Engineer: The target is a PAS domain-containing protein from Paenibacillus: MDEQLDRAPCGYVLMDDNRDVREVNATLCRLLGYEKQGICGSSFESLLTRSSQVFFQLYFLPLIKLNRSVEEMYLTLKTSSGGVLPVLLNASGAERDGGWVYDFILMPICRRMDYEQQIQQAKNASRQAREELERIEKLLKLKRDELARIQGSTPVE

The starting nanobody, numbered sequentially rather than by an antibody scheme, is: QVQLVESGGGLVQAGGSLRLSCAASGSRFVILIMGWYRQAPGKQRDFLAVILPNGGTHYADSVKGRFTISRDNAKNTAYLQMNSLKVEDTAVYYCAAINEDEPDEPYWGQGTQVTVSS

Structure prediction before any mutation:
């Protein structure tokens, strides 16, 4: 691995078609608190939280097999200290030596997670407002229907 | 909020076939990524198959060629067709779903037992 990639300001992983880590850069090792020997040869999925393992299996794997690339996928990695590192993943596949390999770029996103939480809170508020509006609209329909029945059965003279 | 209910499990002889169903409610089915897992006693829950909203699929090597995942959007249901069953396929089978628009936590069903006898 050349020095530029090894020290890039993002994490790098080379994953093989068996989902094992073949290479990892020094930046990702530092971010996770592991040595390269502790990551290389292990399953990439073993670095993920359980929920990210499920998401990787259900969403990432089908996409990368079909499109040979995946962009801006959220994953959460486990650190050696028992903490987590949320990242944004870009991945691309290439055929090499009779098999497929996948290059991962992993960008830590703690600041972006704060912004996204604010956006999600706004989406939840909008959804709740829509639900309340729908409830009010149903109530108004019931009242109009009740008024129509009263007017239809008791003529105004 | 998505609710998943599996059905179609039971006892079957080795070499036989079963079709599992997973009915989804509480969200638009057409945006759900649907998957199947299984868990044998004393073992971890293993991935089997996944189907995307656009129909793309992926299978675990252990079941490729024997199991087929499919979906029927009109019925809000995903299926797992299991052929050439082996005793080692004995497990509780779980349906899973992820909302493609908000892919955070998967939803899980309660599971259905499949027992393959020799």
């Amino acid at each position: 691995m050349d020095e530029q990639l090894d020290r890039a300001p993002c994490g790098y992983v080379l994953m093989d078609d068996n989902r094992d880590v073949r290479e990892v850069n020094a930046t990702l090792c530092r971010l996770l608190g592991y040595e390269k020997q502790g990551i290389c040869g292990s399953s990439f999925e073993s670095l993920l939280t359980r929920s990210s393992q499920v998401f990787f299996q259900l969403y990432f794997l089908p996409l990368i097999k079909l499109n040979r690339s995946v962009e801006e996928m959220y994953l959460t990695l486990k650190t050696s200290s028992g903490g987590v590192l949320p990242v944004l993943l870009n991945a691309s596949g290439a055929e090499r030596d009779g098999g497929w390999v996948y290059d991962f770029i992993l960008m830590p996103i703690c600041r972006r997670m704060d912004y996204e939480q604010q956006i999600q809170q706004a989406k939840n508020a909008s959804r709740q407002a829509r639900e309340e509006l729908e409830r009010i609209e149903k109530l108004l329909k019931l009242k109009r229907d009740e008024l129509a029945r009263i007017q239809g059965s008791t003529p105004v003279e | 909020q998505v609710q998943l209910v599996e059905s179609g499990g039971g006892l079957v002889q080795a070499g036989g076939s079963l079709r599992l169903s997973c009915a989804a409610s509480g969200s638009r089915f057409v945006i759900l990524i649907m998957g199947w897992y299984r868990q044998a006693p004393g073992k971890q829950r293993d991935f089997l198959a996944v189907i995307l909203p656009n129909g793309g699929t992926h299978y675990a090597d252990s079941v490729k060629g024997r199991f087929t995942i499919s979906r029927d959007n009109a019925k809000n249901t995903a299926y797992l067709q299991m052929n050439s069953l082996k005793v080692e396929d004995t497990a509780v089978y779980y349906c899973a779903a992820i909302n493609e628009d908000e892919p955070d936590e998967p939803y899980w069903g309660q599971g259905t037992q499949v027992t393959v006898s020799s």

Analyst: All structures and binding outcomes here are computed predictions, with no experiments behind them.

Engineer: Is I98V+E100P predicted to be enhancing, neutral or detrimental for affinity?

Analyst: Detrimental. In the binder's CDR3, I98 rests against target F55 and L58, and E100 against target Y59. The variant cannot be placed reliably, and either change could be responsible.

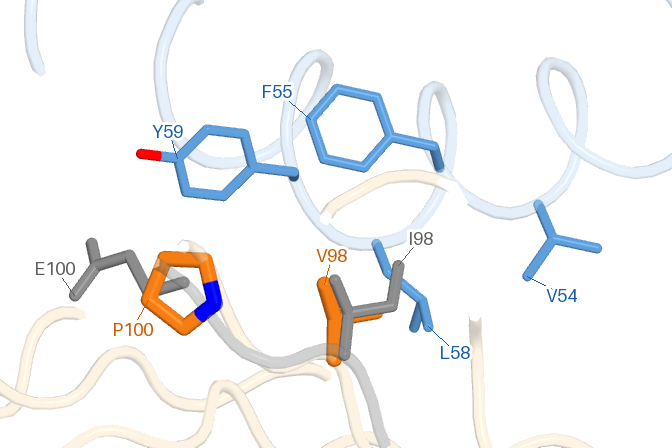
I98V+E100P near target V54, F55, L58 and Y59, with old side chains gray, new ones orange and target residues blue. Only one of the repeated predictions is pictured each time, with dashes for its possible hydrogen bonds; only those that persist from model to model count as bonds in the text.

Engineer: What's the verdict on E100P alone?

Analyst: Unfavourable, with weaker predicted binding. Proline replaces the flexible glutamate beside target Y59, and the pose becomes uncertain. This loop, as it stands, may not accommodate the backbone restriction.

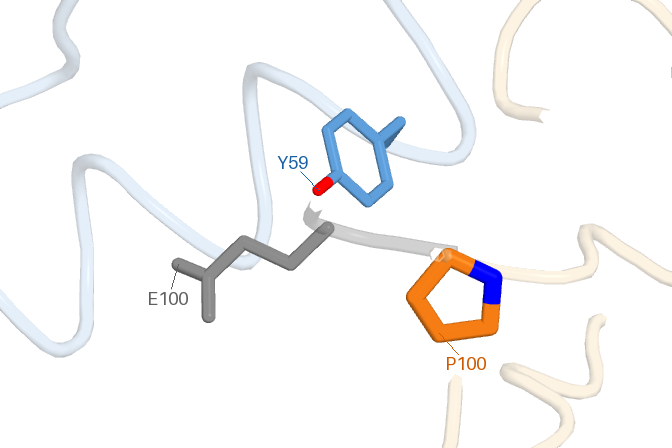
E100P beside target Y59.

Engineer: With E105D, is predicted binding increased, decreased or unchanged?

Analyst: Essentially unchanged, though the variant's placement is doubtful. This CDR3 glutamate has no consistent target contact, and aspartate keeps its charge. The starting sequence remains the working design.

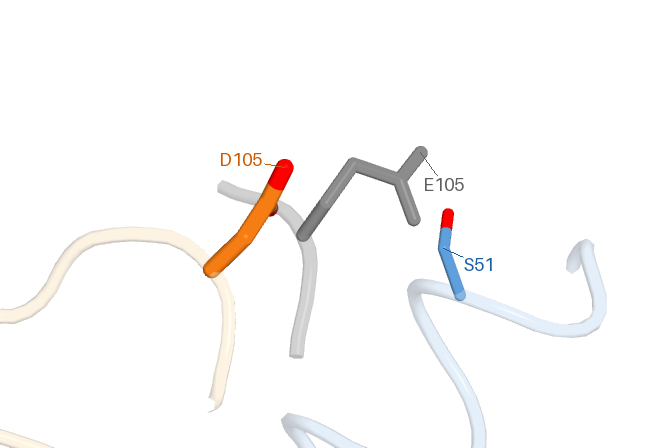
E105D near target S51.

Engineer: Does I98T weaken or strengthen the modelled grip?

Analyst: Weakens it, leaving no dependable pose. Threonine is branched like isoleucine but smaller and polar, probably a poor match for the hydrophobic target residues F55 and L58.

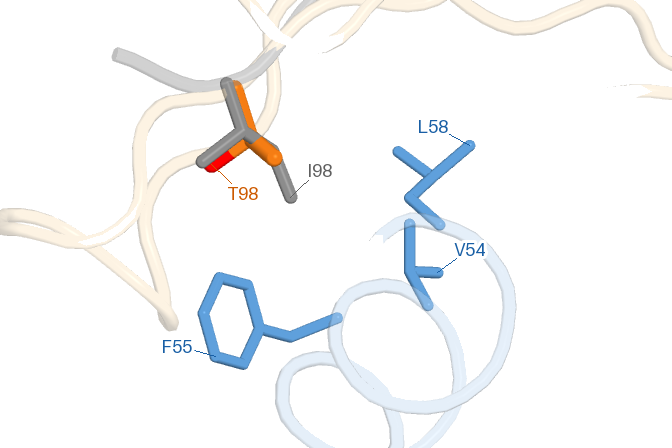
I98T near target V54, F55 and L58.

Engineer: Should I expect G35A to bind better or worse than the working design?

Analyst: Worse; predicted binding drops. G35, in CDR1, only grazes target L58, and with alanine the binding mode is unresolved. There may be no room for even a methyl group.

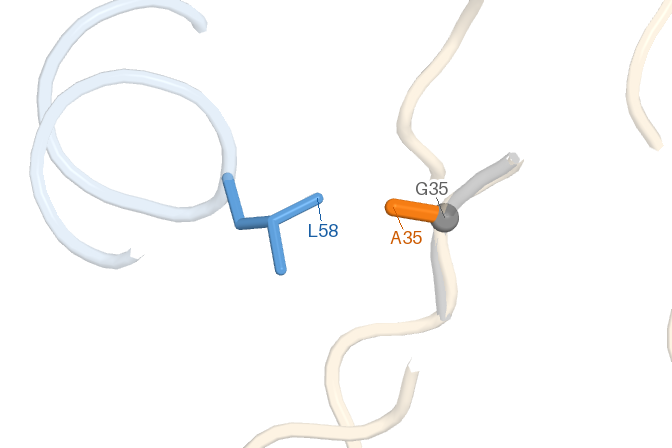
G35A near target L58, overlaid on the working design's pose.

Engineer: How would you classify the predicted effect of V50L?

Analyst: Detrimental. V50, in CDR2, nestles against target L58 and P62. Leucine is also hydrophobic but reaches farther, so the uncertain docking that follows may reflect crowding.

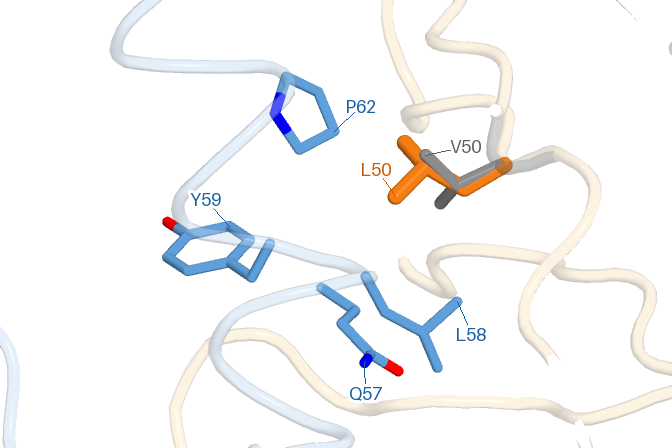
V50L overlaid on the working design's pose, near target Q57, L58, Y59 and P62.

Engineer: What's the verdict on L52F+I98A?

Analyst: Unfavourable in the prediction, with no clear pose. This enlarges the CDR2 residue meeting target P62 and L63 while trimming the one covering target F55 and L58. Their effects can't be separated.

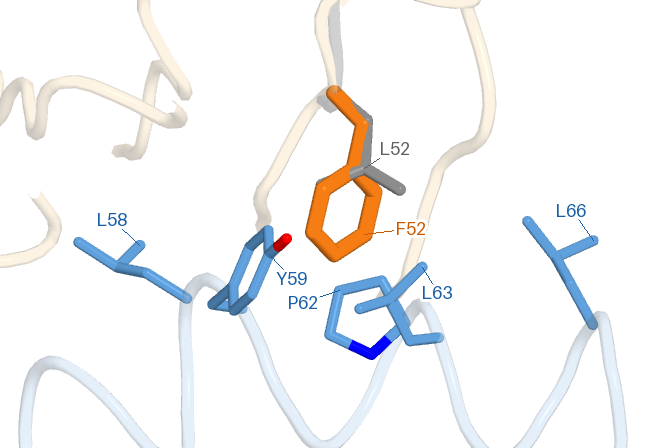
L52F overlaid on the working design's pose, near target L58, Y59, P62, L63 and L66.

Engineer: What does G35I do to computed binding?

Analyst: Decreases it. A bulky, branched side chain replaces the glycine skimming target L58, and the complex becomes uncertain. Space probably matters more here than hydrophobicity.

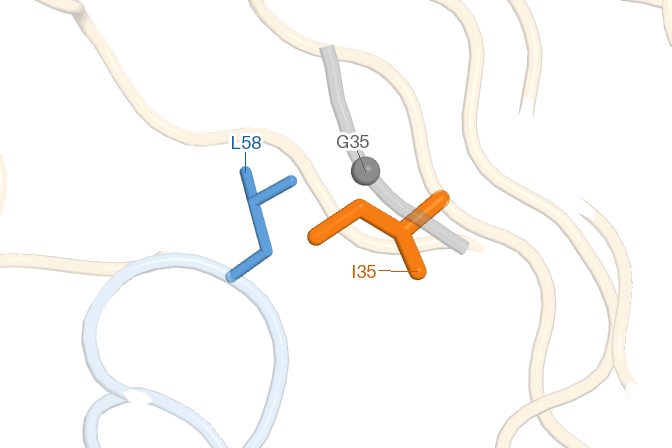
G35I near target L58.

Engineer: Does G35S tighten or loosen the predicted grip?

Analyst: Loosens it, again without a trustworthy placement. Small, polar serine fares worse than glycine too, suggesting that the spot facing target L58 is best left without a side chain.

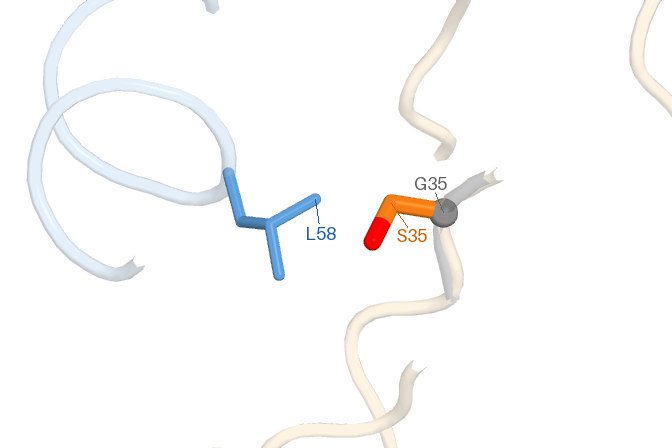
G35S near target L58, overlaid on the working design's pose.

Engineer: I'm considering ordering V50Y+I98L. Is it expected to bind better or worse?

Analyst: Worse, and its position on the target is unclear. Both original residues touch target L58. Tyrosine adds a large ring and leucine moves a branch point; either could spoil the fit.

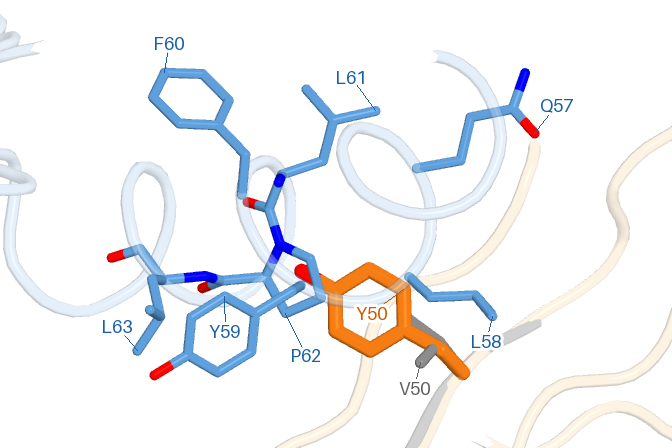
V50Y overlaid on the working design's pose, near target residues Q57 through L63.

Engineer: Is P103N enhancing, neutral or detrimental?

Analyst: Detrimental to predicted affinity. The ring of P103, in CDR3, lies against target F55. Asparagine is polar and more flexible, which may explain why no convincing pose emerges.

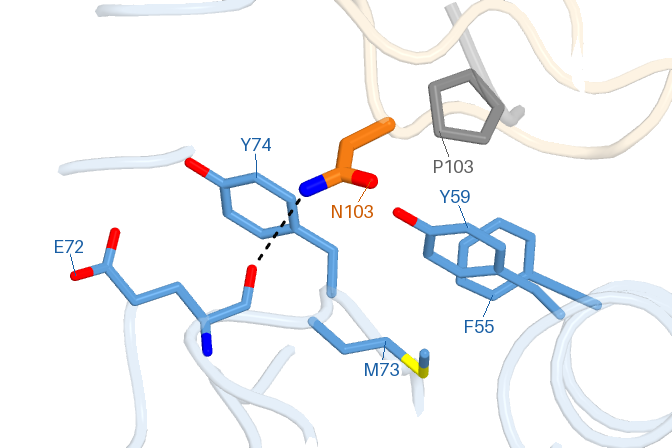
P103N near target F55, Y59, E72, M73 and Y74.

Engineer: What's the verdict on N99Y+E100P?

Analyst: Favourable: predicted binding improves, and this becomes the working design. Binder N99 has no regular contact, whereas Y99 brushes target F55, and P100 takes over glutamate's contact with target Y59. Since E100P alone is unfavourable, the tyrosine makes the difference, perhaps by helping shape the loop. Whether it needs the proline is untested.

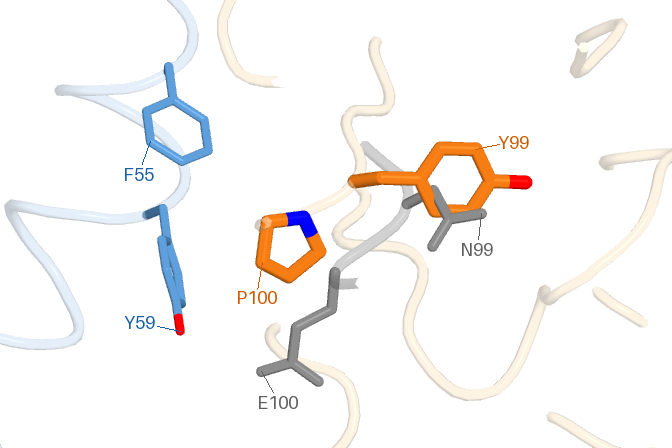
N99Y+E100P near target F55 and Y59.

Engineer: With P106A added, is predicted binding increased, decreased or unchanged?

Analyst: Increased, so the change is carried forward. Both proline and alanine meet target V54 from this CDR3 position, so contacts don't explain the gain. A freer backbone might help the loop settle.

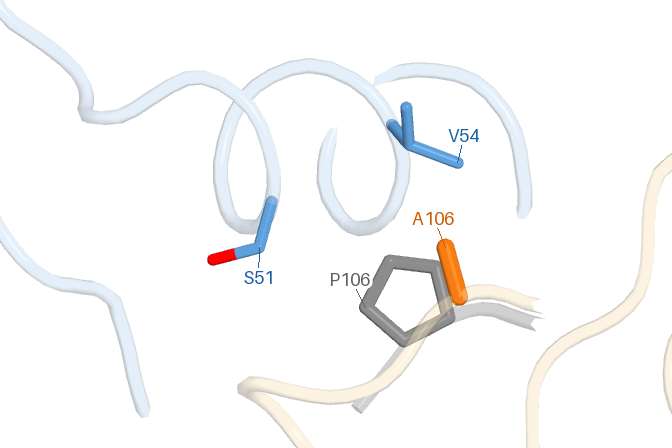
P106A near target S51 and V54.

Engineer: Does G35M weaken or strengthen the modelled grip?

Analyst: Weakens it greatly. Glycine's light touch on target L58 gives way to an unresolved complex. Even flexible methionine apparently finds no room, in line with alanine, isoleucine and serine.

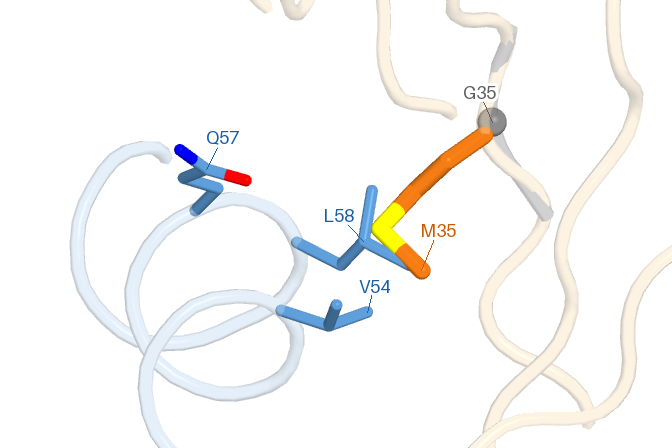
G35M overlaid on the working design's pose, near target V54, Q57 and L58.

Engineer: Should I33V+I98V bind better or worse than the working design?

Analyst: Worse, by prediction. In CDR1, V33 keeps isoleucine's contacts with target L58 and Y59, while V98 still meets target F55 and L58. Binder D104 even gains a backbone hydrogen bond to target S51. The shorter side chains may simply fill the interface less well.

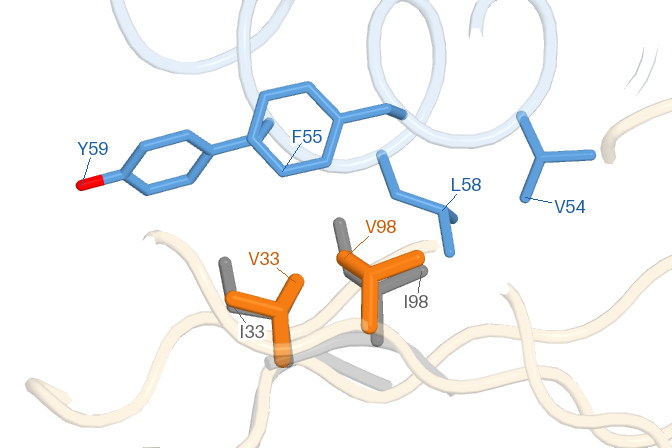
I33V+I98V near target V54, F55, L58 and Y59.

Engineer: How would you classify I33V by itself?

Analyst: Neutral for predicted affinity, and it isn't kept. V33 still sits against target L58 and Y59, and binder I98 now reaches that tyrosine too, perhaps compensating. This points to I98V as the cost in the pair, at least alongside V33.

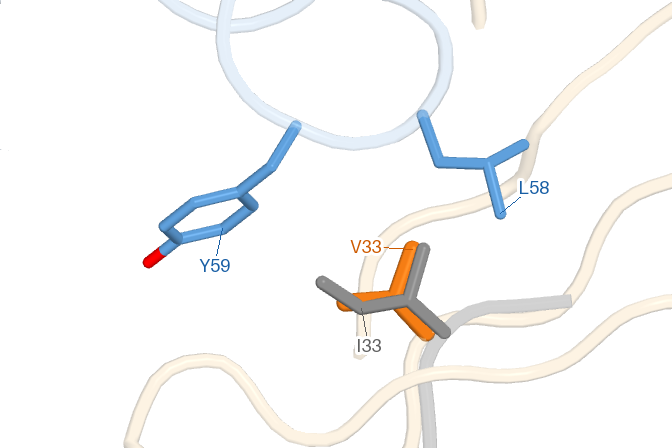
I33V near target L58 and Y59.

Engineer: What's the verdict on V50L in the current working design?

Analyst: Strongly unfavourable, with much weaker predicted binding and no reliable docking. Despite the altered CDR3, the space against target L58 and P62 still seems sized for valine.

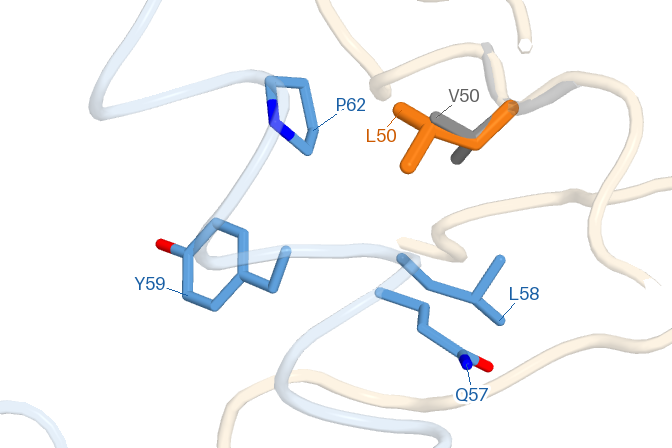
V50L overlaid on the working design's pose, near target Q57, L58, Y59 and P62.

Engineer: Does V30S raise or lower computed binding, or leave it unchanged?

Analyst: Raises it, and the change joins the working design. Neither valine nor serine makes a lasting target contact from this CDR1 position, so the contacts offer no explanation.

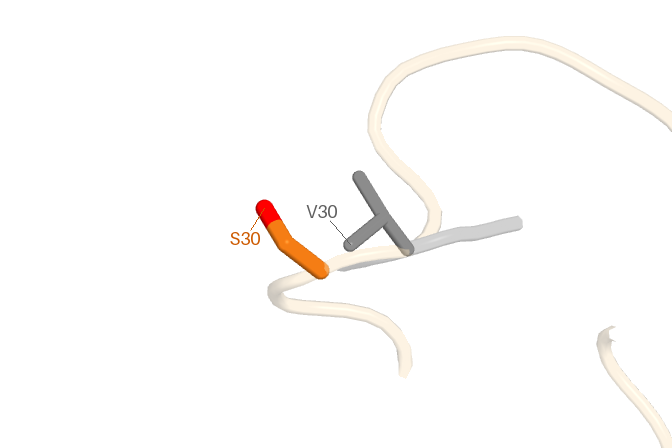
V30S, with no target residue close enough to be drawn.

Engineer: Which design comes out best overall?

Analyst: The one carrying V30S+N99Y+E100P+P106A, predicted to bind far better than the start, with a confidently modelled interface: QVQLVESGGGLVQAGGSLRLSCAASGSRFSILIMGWYRQAPGKQRDFLAVILPNGGTHYADSVKGRFTISRDNAKNTAYLQMNSLKVEDTAVYYCAAIYPDEPDEAYWGQGTQVTVSS

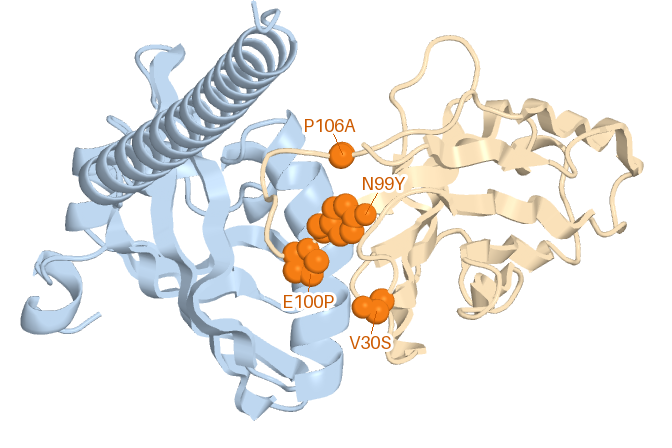
The final complex, with the target pale blue, the binder pale orange and side chains differing from the start as orange spheres.

Engineer: What does this target want from a binder?

Analyst: The predictions favor close, largely hydrophobic coverage of its helical surface around L58. Binder I33, Y37, F47, V50 and I98 surround that leucine, and Y37 also hydrogen-bonds to target Q57. Binder V50, L52 and H58 cover target P62, while W108 meets target V54. In CDR3, I98 and P103 lie against target F55, P103 also reaches target Y74, and P100 meets target Y59. Binder K64 sits near target K65, a possible repulsion that no variant tests.

On the binder, the predictions favor glycine at 35, compact valine at 50, full-sized isoleucine at 98 and proline at 103, while 33 accepts isoleucine or valine. They also favor serine at 30, alanine at 106 and tyrosine at 99 paired with proline at 100. They argue against a side chain at 35, extra bulk at 50, smaller or polar residues at 98, asparagine at 103, and proline at 100 without the neighbouring tyrosine.